How does a small helical protein hold on to a surface that is partly greasy and partly polar? The site considered here, on a LytTR family transcriptional regulator, spreads across strands and loops, with methionine, leucine and tyrosine lying near charged and amide side chains. Covering nonpolar groups is generally favorable, but any polar group that loses its water needs a new partner.

The target sequence: MQTFFFVKEQGRYVRVDFASILFIEARSNYVQIVTGSRVFMCLVSMRQIEKLLPADSFCRVHRSYIVGISSIQSFDKERIYLDDRMIPIGDRYRSALHRSVTMVRCKNGDSVLMGEEDESFVLMDDED

The starting design, a 63-residue minibinder: MSEEDREFLIRLLRLLQDVINDGLKKQAEKLQKDINKEMIARGVKKKVILEEKDGKLEIKIVN

Predicted starting complex, target first:
């Protein structure tokens, strides 16, 4: 599995290392790929770019956001905090985020982990 | 217009030019509409149009 892809910019393909990507933001017909040093814009859907990224390093956290897991500094129920940016967590995406990160728990479950206190209910399907 | 707004719009125009150079006419038309929405949202009194000349789309900025 490669650790980078190329994004076209001004007639050239420019290397974008996955480790450099902080987050990806959807707009109506394009996405912004935000890295530590610059922003790329490319004509892909969130579904398409999600398939190009390693699933163990990126998590879709909102209909409009994919976050690099390594860039997360902290999060609460509603938001992810990067160094300079706050990214909302969509209700349908919260469980996927919690499955994607390791959380240190207290004996009485202060941290949320997948399935620890849940009944065997089926989660609602996410809508596109 | 702020410096951030200008840099953002320049990046979009560069994306549009690449899409045009790749011959993706339908995608260029959709992106042109997105750019105009962004210009309106940022209070820019200009708009982007696409003109066809000799079978190629050209980007024009008009008042």
């Amino acid at each position: 599995m490669q650790t980078f892809f190329f994004v076209k910019e001004q007639g050239r393909y420019v290397r974008v290392d996955f480790a450099s990507i902080l987050f990806i933001e959807a707009r109506s017909n394009y996405v912004q790929i935000v890295t530590g040093s610059r922003v790329f814009m490319c004509l892909v859907s969130m579904r398409q770019i999600e398939k190009l990224l390693p699933a163990d390093s990126f998590c879709r956290v909102h209909r409009s956001y994919i976050v690099g897991i390594s860039s997360i500094q902290s999060f609460d129920k509603e938001r992810i905090y990067l160094d300079d940016r706050m990214i909302p967590i969509g209700d349908r995406y919260r469980s996927a985020l919690h499955r994607s990160v390791t959380m240190v728990r207290c004996k009485n479950g202060d941290s949320v982990l997948m399935g620890e206190e849940d009944e065997s209910f089926v989660l609602m399907d996410d809508e596109d | 217009m702020s410096e951030e707004d200008r840099e953002f719009l320049i990046r979009l125009l560069r994306l549009l030019q690449d899409v045009i150079n790749d011959g993706l006419k339908k995608q260029a038309e959709k992106l042109q509409k997105d750019i105009n929405k962004e210009m309106i949202a940022r209070g820019v009194k200009k708009k982007v149009i696409l003109e066809e000349k000799d079978g190629k789309l050209e980007i024009k900025i008009v008042n």

All structures and binding effects described here are computed, not measured.

At the start, the binder's first helix lays Phe8, Arg11, Leu12 and Leu15 against the target's Met41, with both leucines also reaching its Tyr30. The second helix runs along the target loop from Arg27 to Tyr30. Each variant is made from the best design so far, the working design, and compared with it. Mutations always refer to the binder.

## Tyrosine at 12, glutamine at 22

Suppose Leu12Tyr + Asp22Gln is introduced. What happens to binding? It is predicted to weaken sharply. In the first helix, Leu12 rests against the target's Tyr30 and Met41, while Asp22 forms a salt bridge with its Lys8. The variant cannot be placed reliably on the target. Tyrosine may crowd the leucine's space, and glutamine gives up the charge, so either could be responsible.

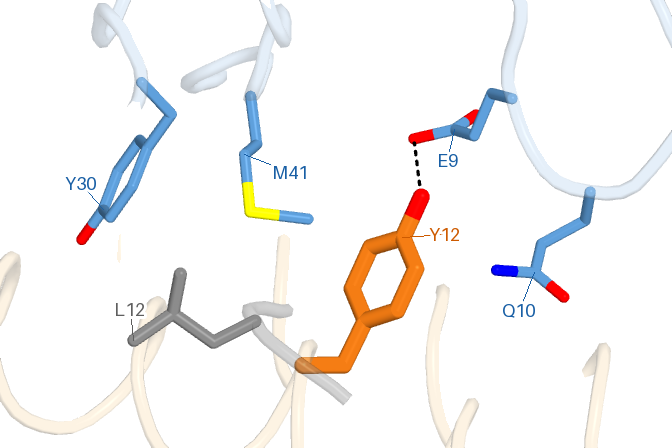
Leu12Tyr, with the old side chain in gray, the new one in orange, and the target's Glu9, Gln10, Tyr30 and Met41 in blue. Here and below, any dashes link polar atoms that lie close in one sampled model; the text counts only contacts that most of the models share.

## A longer acid and a shorter polar side chain

What happens to affinity with Asp18Glu + Gln27Ser? Predicted affinity falls. The binder's Asp18 hydrogen-bonds to the target backbone at Gln10 and Gly11, and Gln27, in the second helix, leans on the target's Leu43. No trustworthy bound arrangement emerges for the variant. Glutamate may overshoot the backbone groups, or serine may fall short of the leucine.

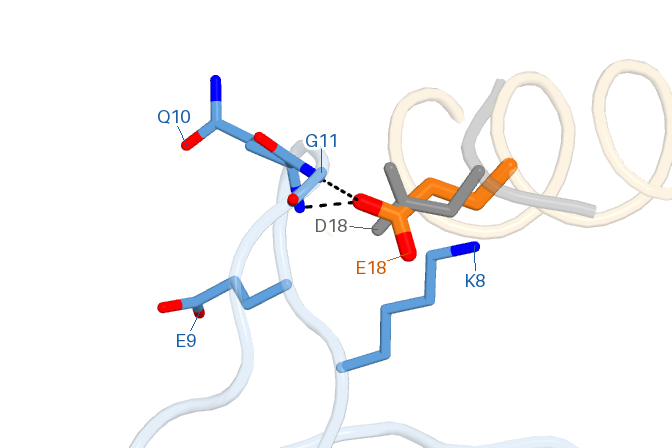
Asp18Glu beside the target's Lys8, Glu9, Gln10 and Gly11.

## Glycine at 15, lysine at 27

Does Leu15Gly + Gln27Lys improve on the working design? No, modelled binding declines steeply, and the binder's placement becomes uncertain. Leu15 normally meets the target's Tyr30, Met41 and Cys42. Glycine offers no side chain to cover them and tends to loosen a helix. That is a plausible cause, though putting a charge where Gln27 meets the target's Leu43 may also cost something.

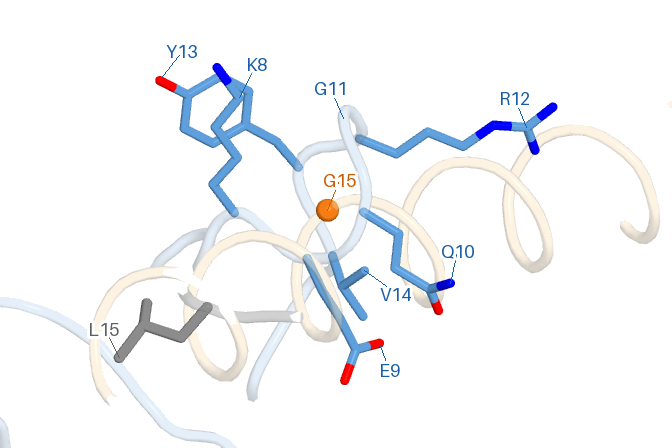
Leu15Gly, with the variant laid onto the earlier design's pose and target residues Lys8 through Val14 drawn.

## Phenylalanine at 15, arginine at 37

Is the binder improved by Leu15Phe + Lys37Arg? It appears so: predicted binding strengthens, and this becomes the working design. Phe15 keeps the contacts with the target's Tyr30, Met41 and Cys42 and extends to its Leu43. In the second helix, Arg37 grazes the target's Ser28, where lysine had no lasting partner.

Elsewhere, binder Lys30 settles against the target's Asn29, and binder Asp18 loses its bond to the target's Gly11. Fuller coverage of the nonpolar patch is an appealing explanation, but neither mutation is tested alone.

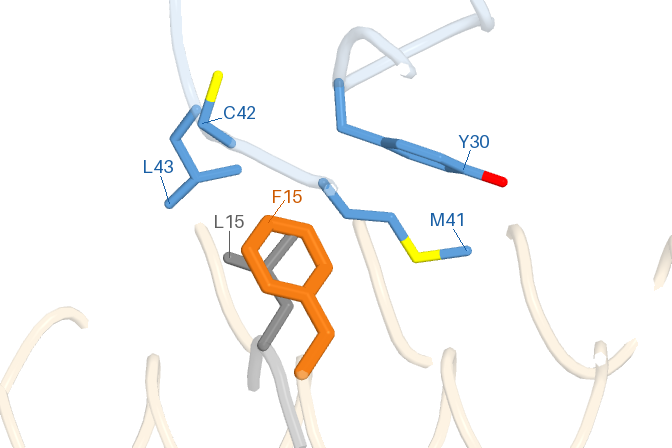
Leu15Phe with the target's Tyr30, Met41, Cys42 and Leu43.

## An acid at 31

What does Leu31Glu do to affinity? It lowers it, according to the prediction. Leu31, in the second helix, lies against the target's Tyr30, whereas glutamate meets the neighboring Asn29 instead. The binder's Asp34 trades a hydrogen bond to that asparagine for one to the target's Ser28, and binder Val19 leaves the target's Leu43. A carboxylate is probably a poor substitute for hydrocarbon beside the tyrosine ring.

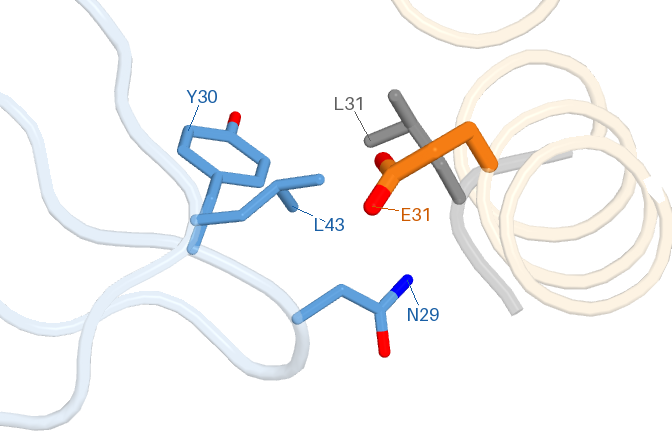
Leu31Glu near the target's Asn29, Tyr30 and Leu43.

## Leucines at 8 and 15

Suppose the binder carries Phe8Leu + Phe15Leu. How does it fare? Binding is expected to be much weaker. Both rings touch the target's Met41, with Phe8 also reaching its Arg27, and without them the binder has no dependable position. Leu15 undoes part of the earlier gain's pair of mutations, and shrinking both side chains together may leave too little surface against the target.

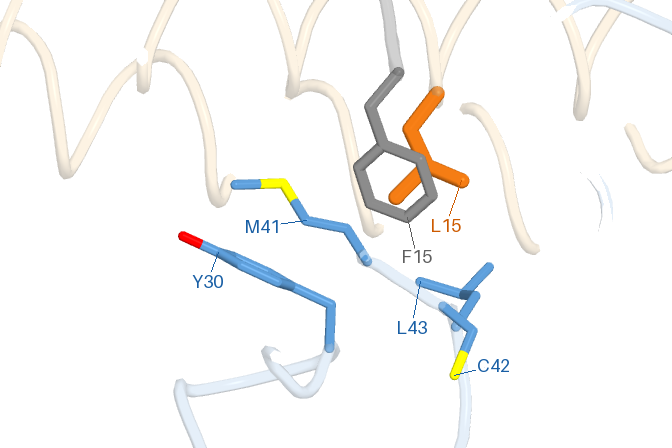
Phe15Leu with the target's Tyr30, Met41, Cys42 and Leu43.

## Arginine at 27, asparagine at 37

How does affinity respond to Gln27Arg + Arg37Asn? Computed affinity drops. Arg27 on the binder still touches the target's Leu43, as glutamine does, while Asn37 gives up a glancing contact with the target's Ser28. These small differences do not readily explain the loss.

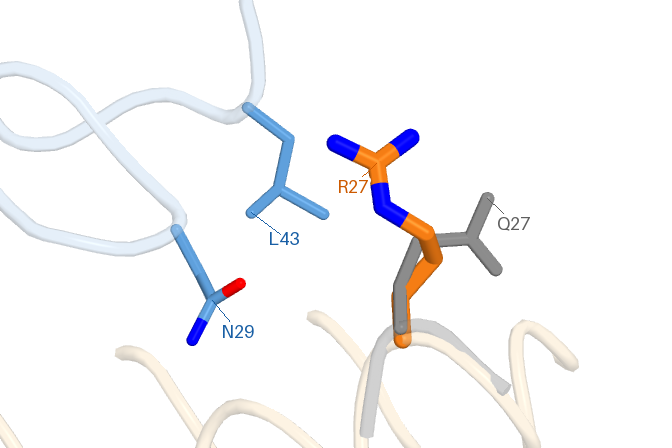
Gln27Arg beside the target's Asn29 and Leu43.

## Valine at 35

Does the Ile35Val version bind better than the working design? Yes, predicted binding improves, and Val35 is carried forward. Neither side chain makes a lasting contact with the target from this spot in the second helix. Nearby, however, binder Lys30 gains a backbone hydrogen bond with the target's Asn29, and binder Asp34 comes to rest against its partner's Tyr30. Removing a single carbon may let the helix sit more comfortably along the target loop.

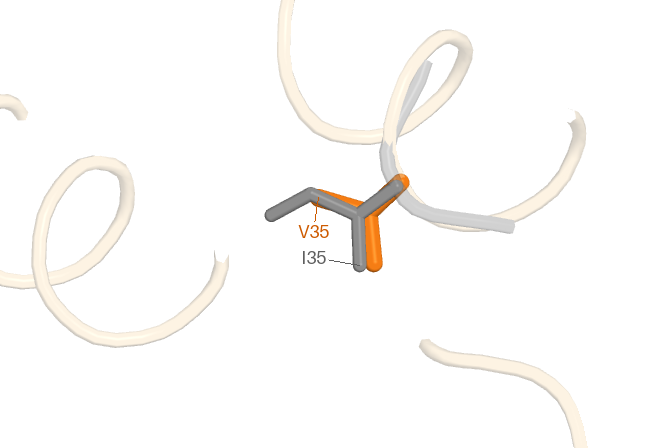
Ile35Val, with no target residue close enough to be drawn.

## Glycine at 12, tyrosine at 24

Is Leu12Gly + Leu24Tyr an improvement? It appears not; modelled binding is far worse. Gly12 loses the target's Tyr30 and only brushes its Met41, which binder Phe8 no longer touches. Tyr24, in a binder loop, loses leucine's faint contact with the target's Leu43, and hydrogen bonds to the target's Asn29 disappear too. A gap at position 12 seems the likelier cause, though the two mutations are not separated.

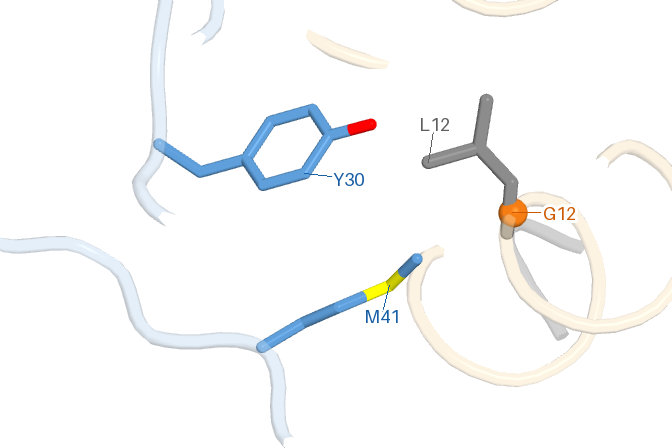
Leu12Gly with the target's Tyr30 and Met41.

## Tryptophan at 12, glutamate at 22

What does Leu12Trp + Asp22Glu do to affinity? It lowers the predicted affinity greatly, leaving no reliable picture of the complex. Glutamate retains the charge that Asp22 presents to the target's Lys8, so suspicion falls on the bulky tryptophan beside the target's Tyr30 and Met41. Leucine may simply be the size that fits, although each replacement comes with a second mutation.

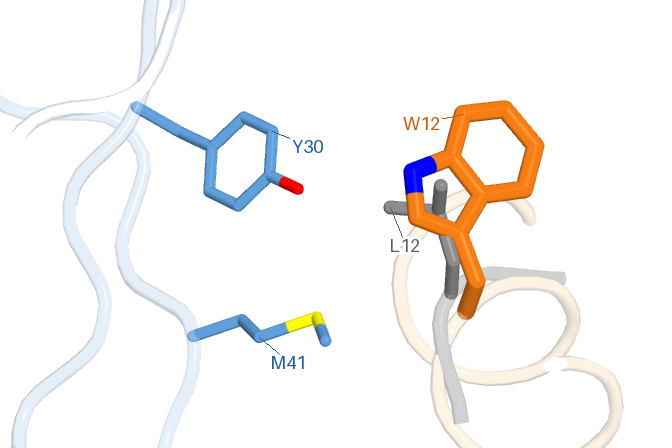
Leu12Trp with the target's Tyr30 and Met41.

## A hydroxyl and a charge reversal

Suppose Phe15Tyr + Glu38Lys is introduced. What becomes of binding? It is predicted to weaken severely, and where the binder would sit is unclear. Tyrosine adds a hydroxyl to a ring in largely nonpolar surroundings. Lysine replaces the second-helix acid that forms a salt bridge with the target's Arg27, potentially turning attraction into repulsion. Either change could do the damage.

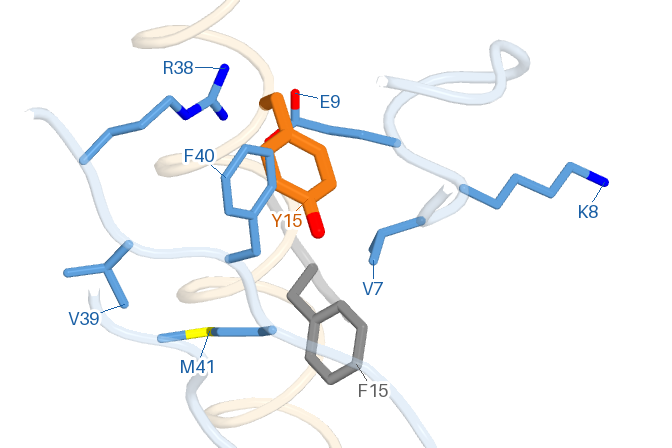
Phe15Tyr, with the variant laid onto the earlier design's pose and target residues Val7 to Glu9 and Arg38 to Met41 drawn.

## Methionine at 11, tyrosine at 34

What happens to affinity with Arg11Met + Asp34Tyr? Computed affinity falls a long way. Met11 keeps arginine's contact with the target's Met41 but not its Val39. In the second helix, Tyr34 lies against the target's Ser28 and Tyr30, without the hydrogen bonds that aspartate makes to Asn29. Binder Lys30 and Arg37 also lose bonds to this loop, suggesting that a ring cannot stand in for the polar network.

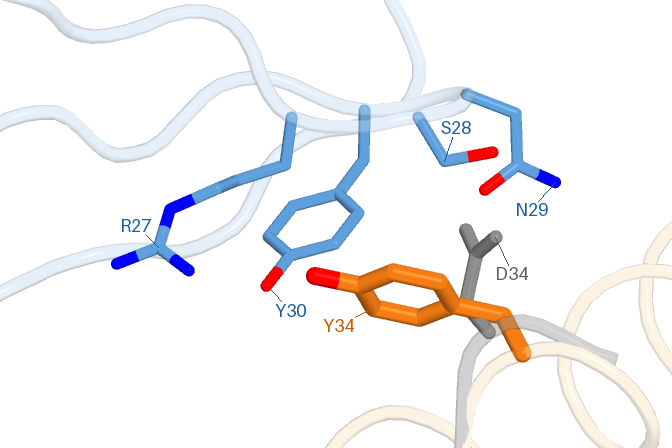
Asp34Tyr beside the target's Arg27, Ser28, Asn29 and Tyr30.

## Tryptophan at 11, isoleucine at 31

Does Arg11Trp + Leu31Ile bind better than the working design? No, predicted binding is on a par, and neither mutation is adopted. Trp11 meets the target's Glu9 and Arg38 in place of Val39 and Met41, while Ile31 preserves the contact with the target's Tyr30. Hydrogen bonds gained at the target's Gln10 may offset those lost at its Asn29.

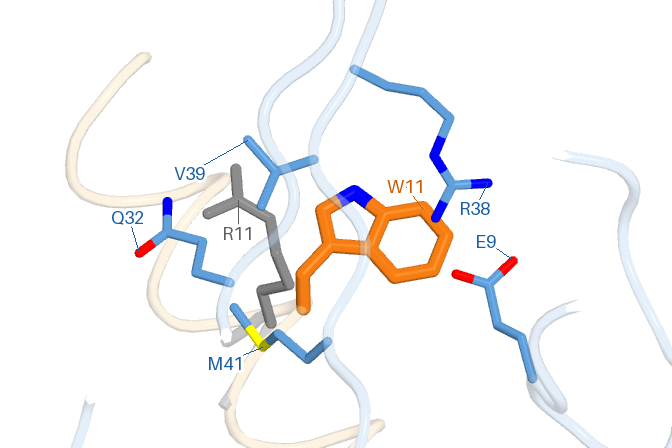
Arg11Trp among the target's Glu9, Gln32, Arg38, Val39 and Met41.

## Isoleucine at 8, glycine at 11

Does Phe8Ile + Arg11Gly loosen the binder's hold? No, the modelled hold is about the same, and the working design stays. Ile8 touches the target's Val39 instead of its Arg27 and Met41, and Gly11 only skims that methionine. Binder Arg14 and Asp18 gain hydrogen bonds with the target's Gln10, which may compensate. Positions 8 and 11 seem to allow some latitude.

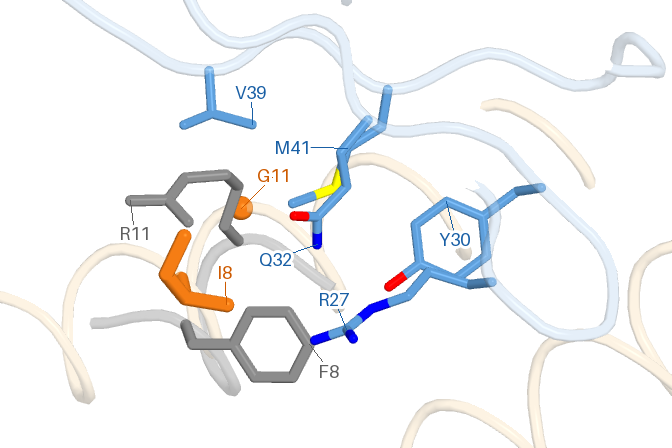
Phe8Ile + Arg11Gly with the target's Arg27, Tyr30, Gln32, Val39 and Met41.

## Tyrosine at 34 alone

Is the binder improved by Asp34Tyr by itself? It appears not; predicted binding worsens greatly. Tyrosine finds a hydrogen bond to the target's Arg27, but aspartate's bonds to the target's Asn29 vanish, as does the salt bridge from binder Glu38. This mutation is thus enough for a large loss without Arg11Met, probably because it disrupts the polar contacts along the loop.

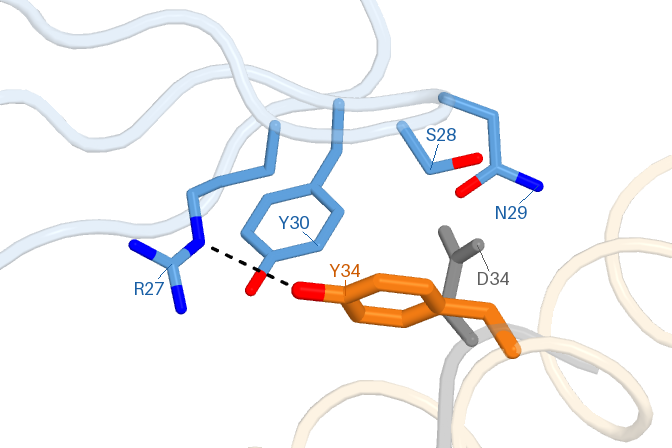
Asp34Tyr with target residues Arg27 through Tyr30.

## Isoleucine at 31, glutamate at 33

What does Leu31Ile + Lys33Glu do to affinity? It raises the predicted affinity, and both mutations join the working design. Ile31 stays against the target's Tyr30, and position 33, also in the second helix, has no regular target partner before or after.

The first helix's contacts shift. Binder Phe8 moves from the target's Arg27 to its Val39, and binder Arg11 gains a salt bridge with the target's Glu9 while nearing its like-charged Arg38. Binder Asp22 loses its bridge to the target's Lys8. Altered shape or overall charge might reseat the binder, but the contacts do not show which mutation helps.

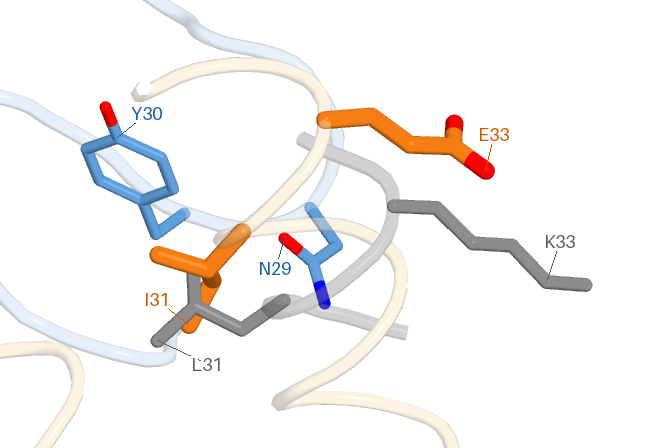
Leu31Ile + Lys33Glu with the target's Asn29 and Tyr30.

## An amide at 34

Does Asp34Gln reduce the binder's hold? Yes, the predicted hold is much weaker. In the current working design, Asp34 forms a salt bridge with the target's Arg27 and a hydrogen bond with its Tyr30. Glutamine still touches that tyrosine and bonds to the target's Asn29, but makes neither of those polar links. Binder Arg11 also loses its salt bridge. Together with the tyrosine result, this suggests that a short, negatively charged side chain suits position 34.

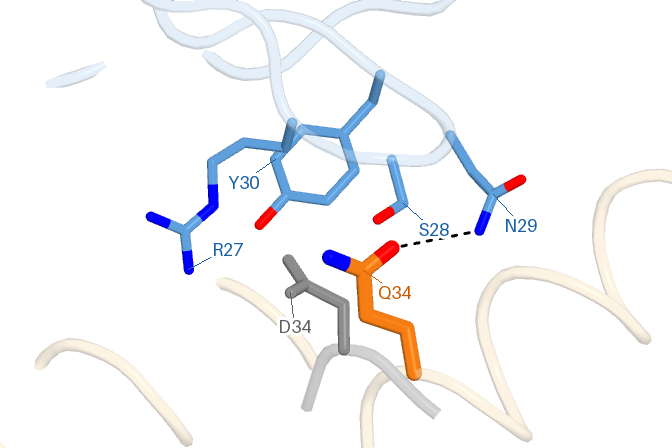
Asp34Gln beside the target's Arg27, Ser28, Asn29 and Tyr30.

## Amides at 7 and 14

Suppose Glu7Gln + Arg14Asn is introduced into the first helix. What happens to binding? Little change is predicted, so the working design is retained. Position 7 has no persistent contact with the target either way. Asn14 keeps arginine's contact and backbone hydrogen bond with the target's Gln10, an interaction that apparently needs no positive charge.

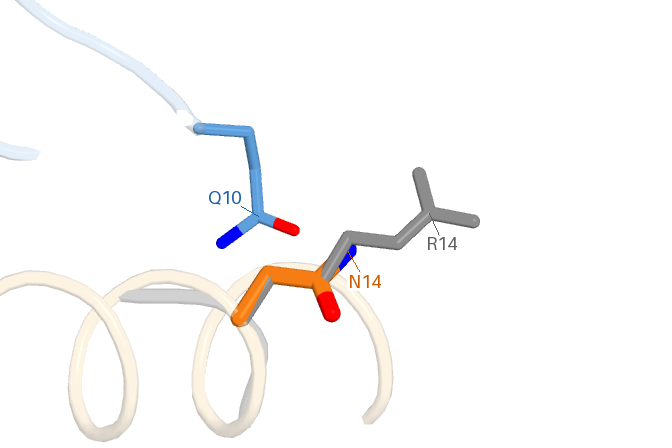
Arg14Asn beside the target's Gln10.

## Alanine at 18, phenylalanine at 30

How does affinity respond to Asp18Ala + Lys30Phe? Modelled affinity falls. Alanine loses aspartate's hydrogen bonds to the target's Gln10, and binder Arg14 loses its bond there as well. Phe30 rests on the target's Asn29, as lysine does. The missing polar contacts seem the likelier cause, though the phenylalanine could contribute.

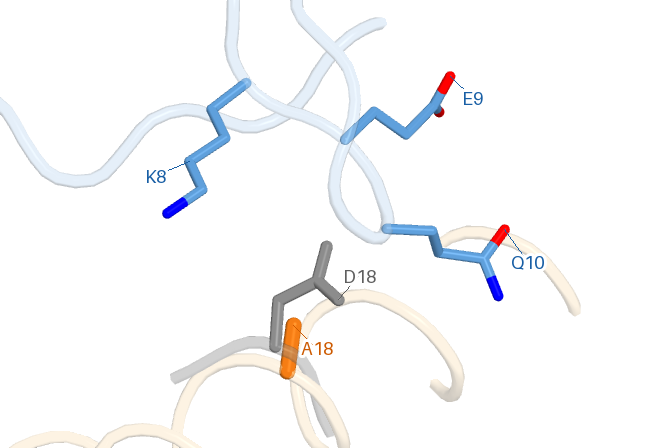
Asp18Ala near the target's Lys8, Glu9 and Gln10.

## What this target wants

The best design overall combines Leu15Phe + Leu31Ile + Lys33Glu + Ile35Val + Lys37Arg. It is predicted to bind far better than the starting design, with a confidently modelled interface.

Its sequence: MSEEDREFLIRLLRFLQDVINDGLKKQAEKIQEDVNREMIARGVKKKVILEEKDGKLEIKIVN

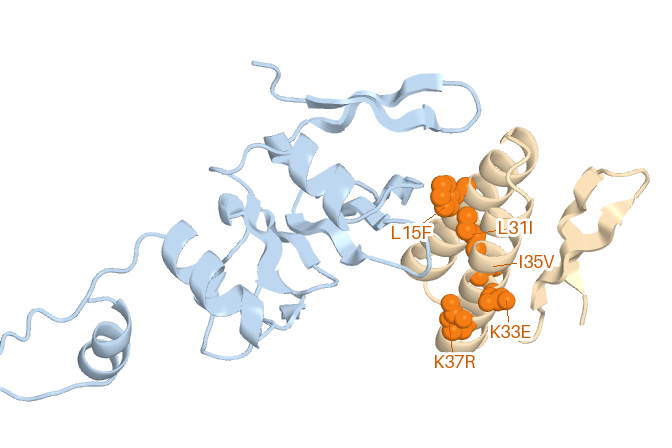
The whole final complex, with the target in pale blue, the binder in pale orange, and side chains that differ from the start as orange spheres.

The predictions favor a nonpolar center over the target's Tyr30, Met41, Cys42 and Leu43. The binder supplies it with leucine at 12, phenylalanine at 15, and isoleucine or leucine at 31. Around that center they favor acids: binder Asp18 for the target's Gln10, and binder Asp34 and Glu38 for its Arg27. Binder positions 7, 11 and 14 look more permissive, and valine is preferred to isoleucine at 35 despite having no steady contact of its own.

The clearest things to avoid, each tested alone, are glutamate at 31 and tyrosine or glutamine in place of Asp34. Paired mutations also argue, less directly, against glycine at 12 or 15, large aromatics at 12, replacing Asp18, and combining tyrosine at 15 with a positive charge at 38.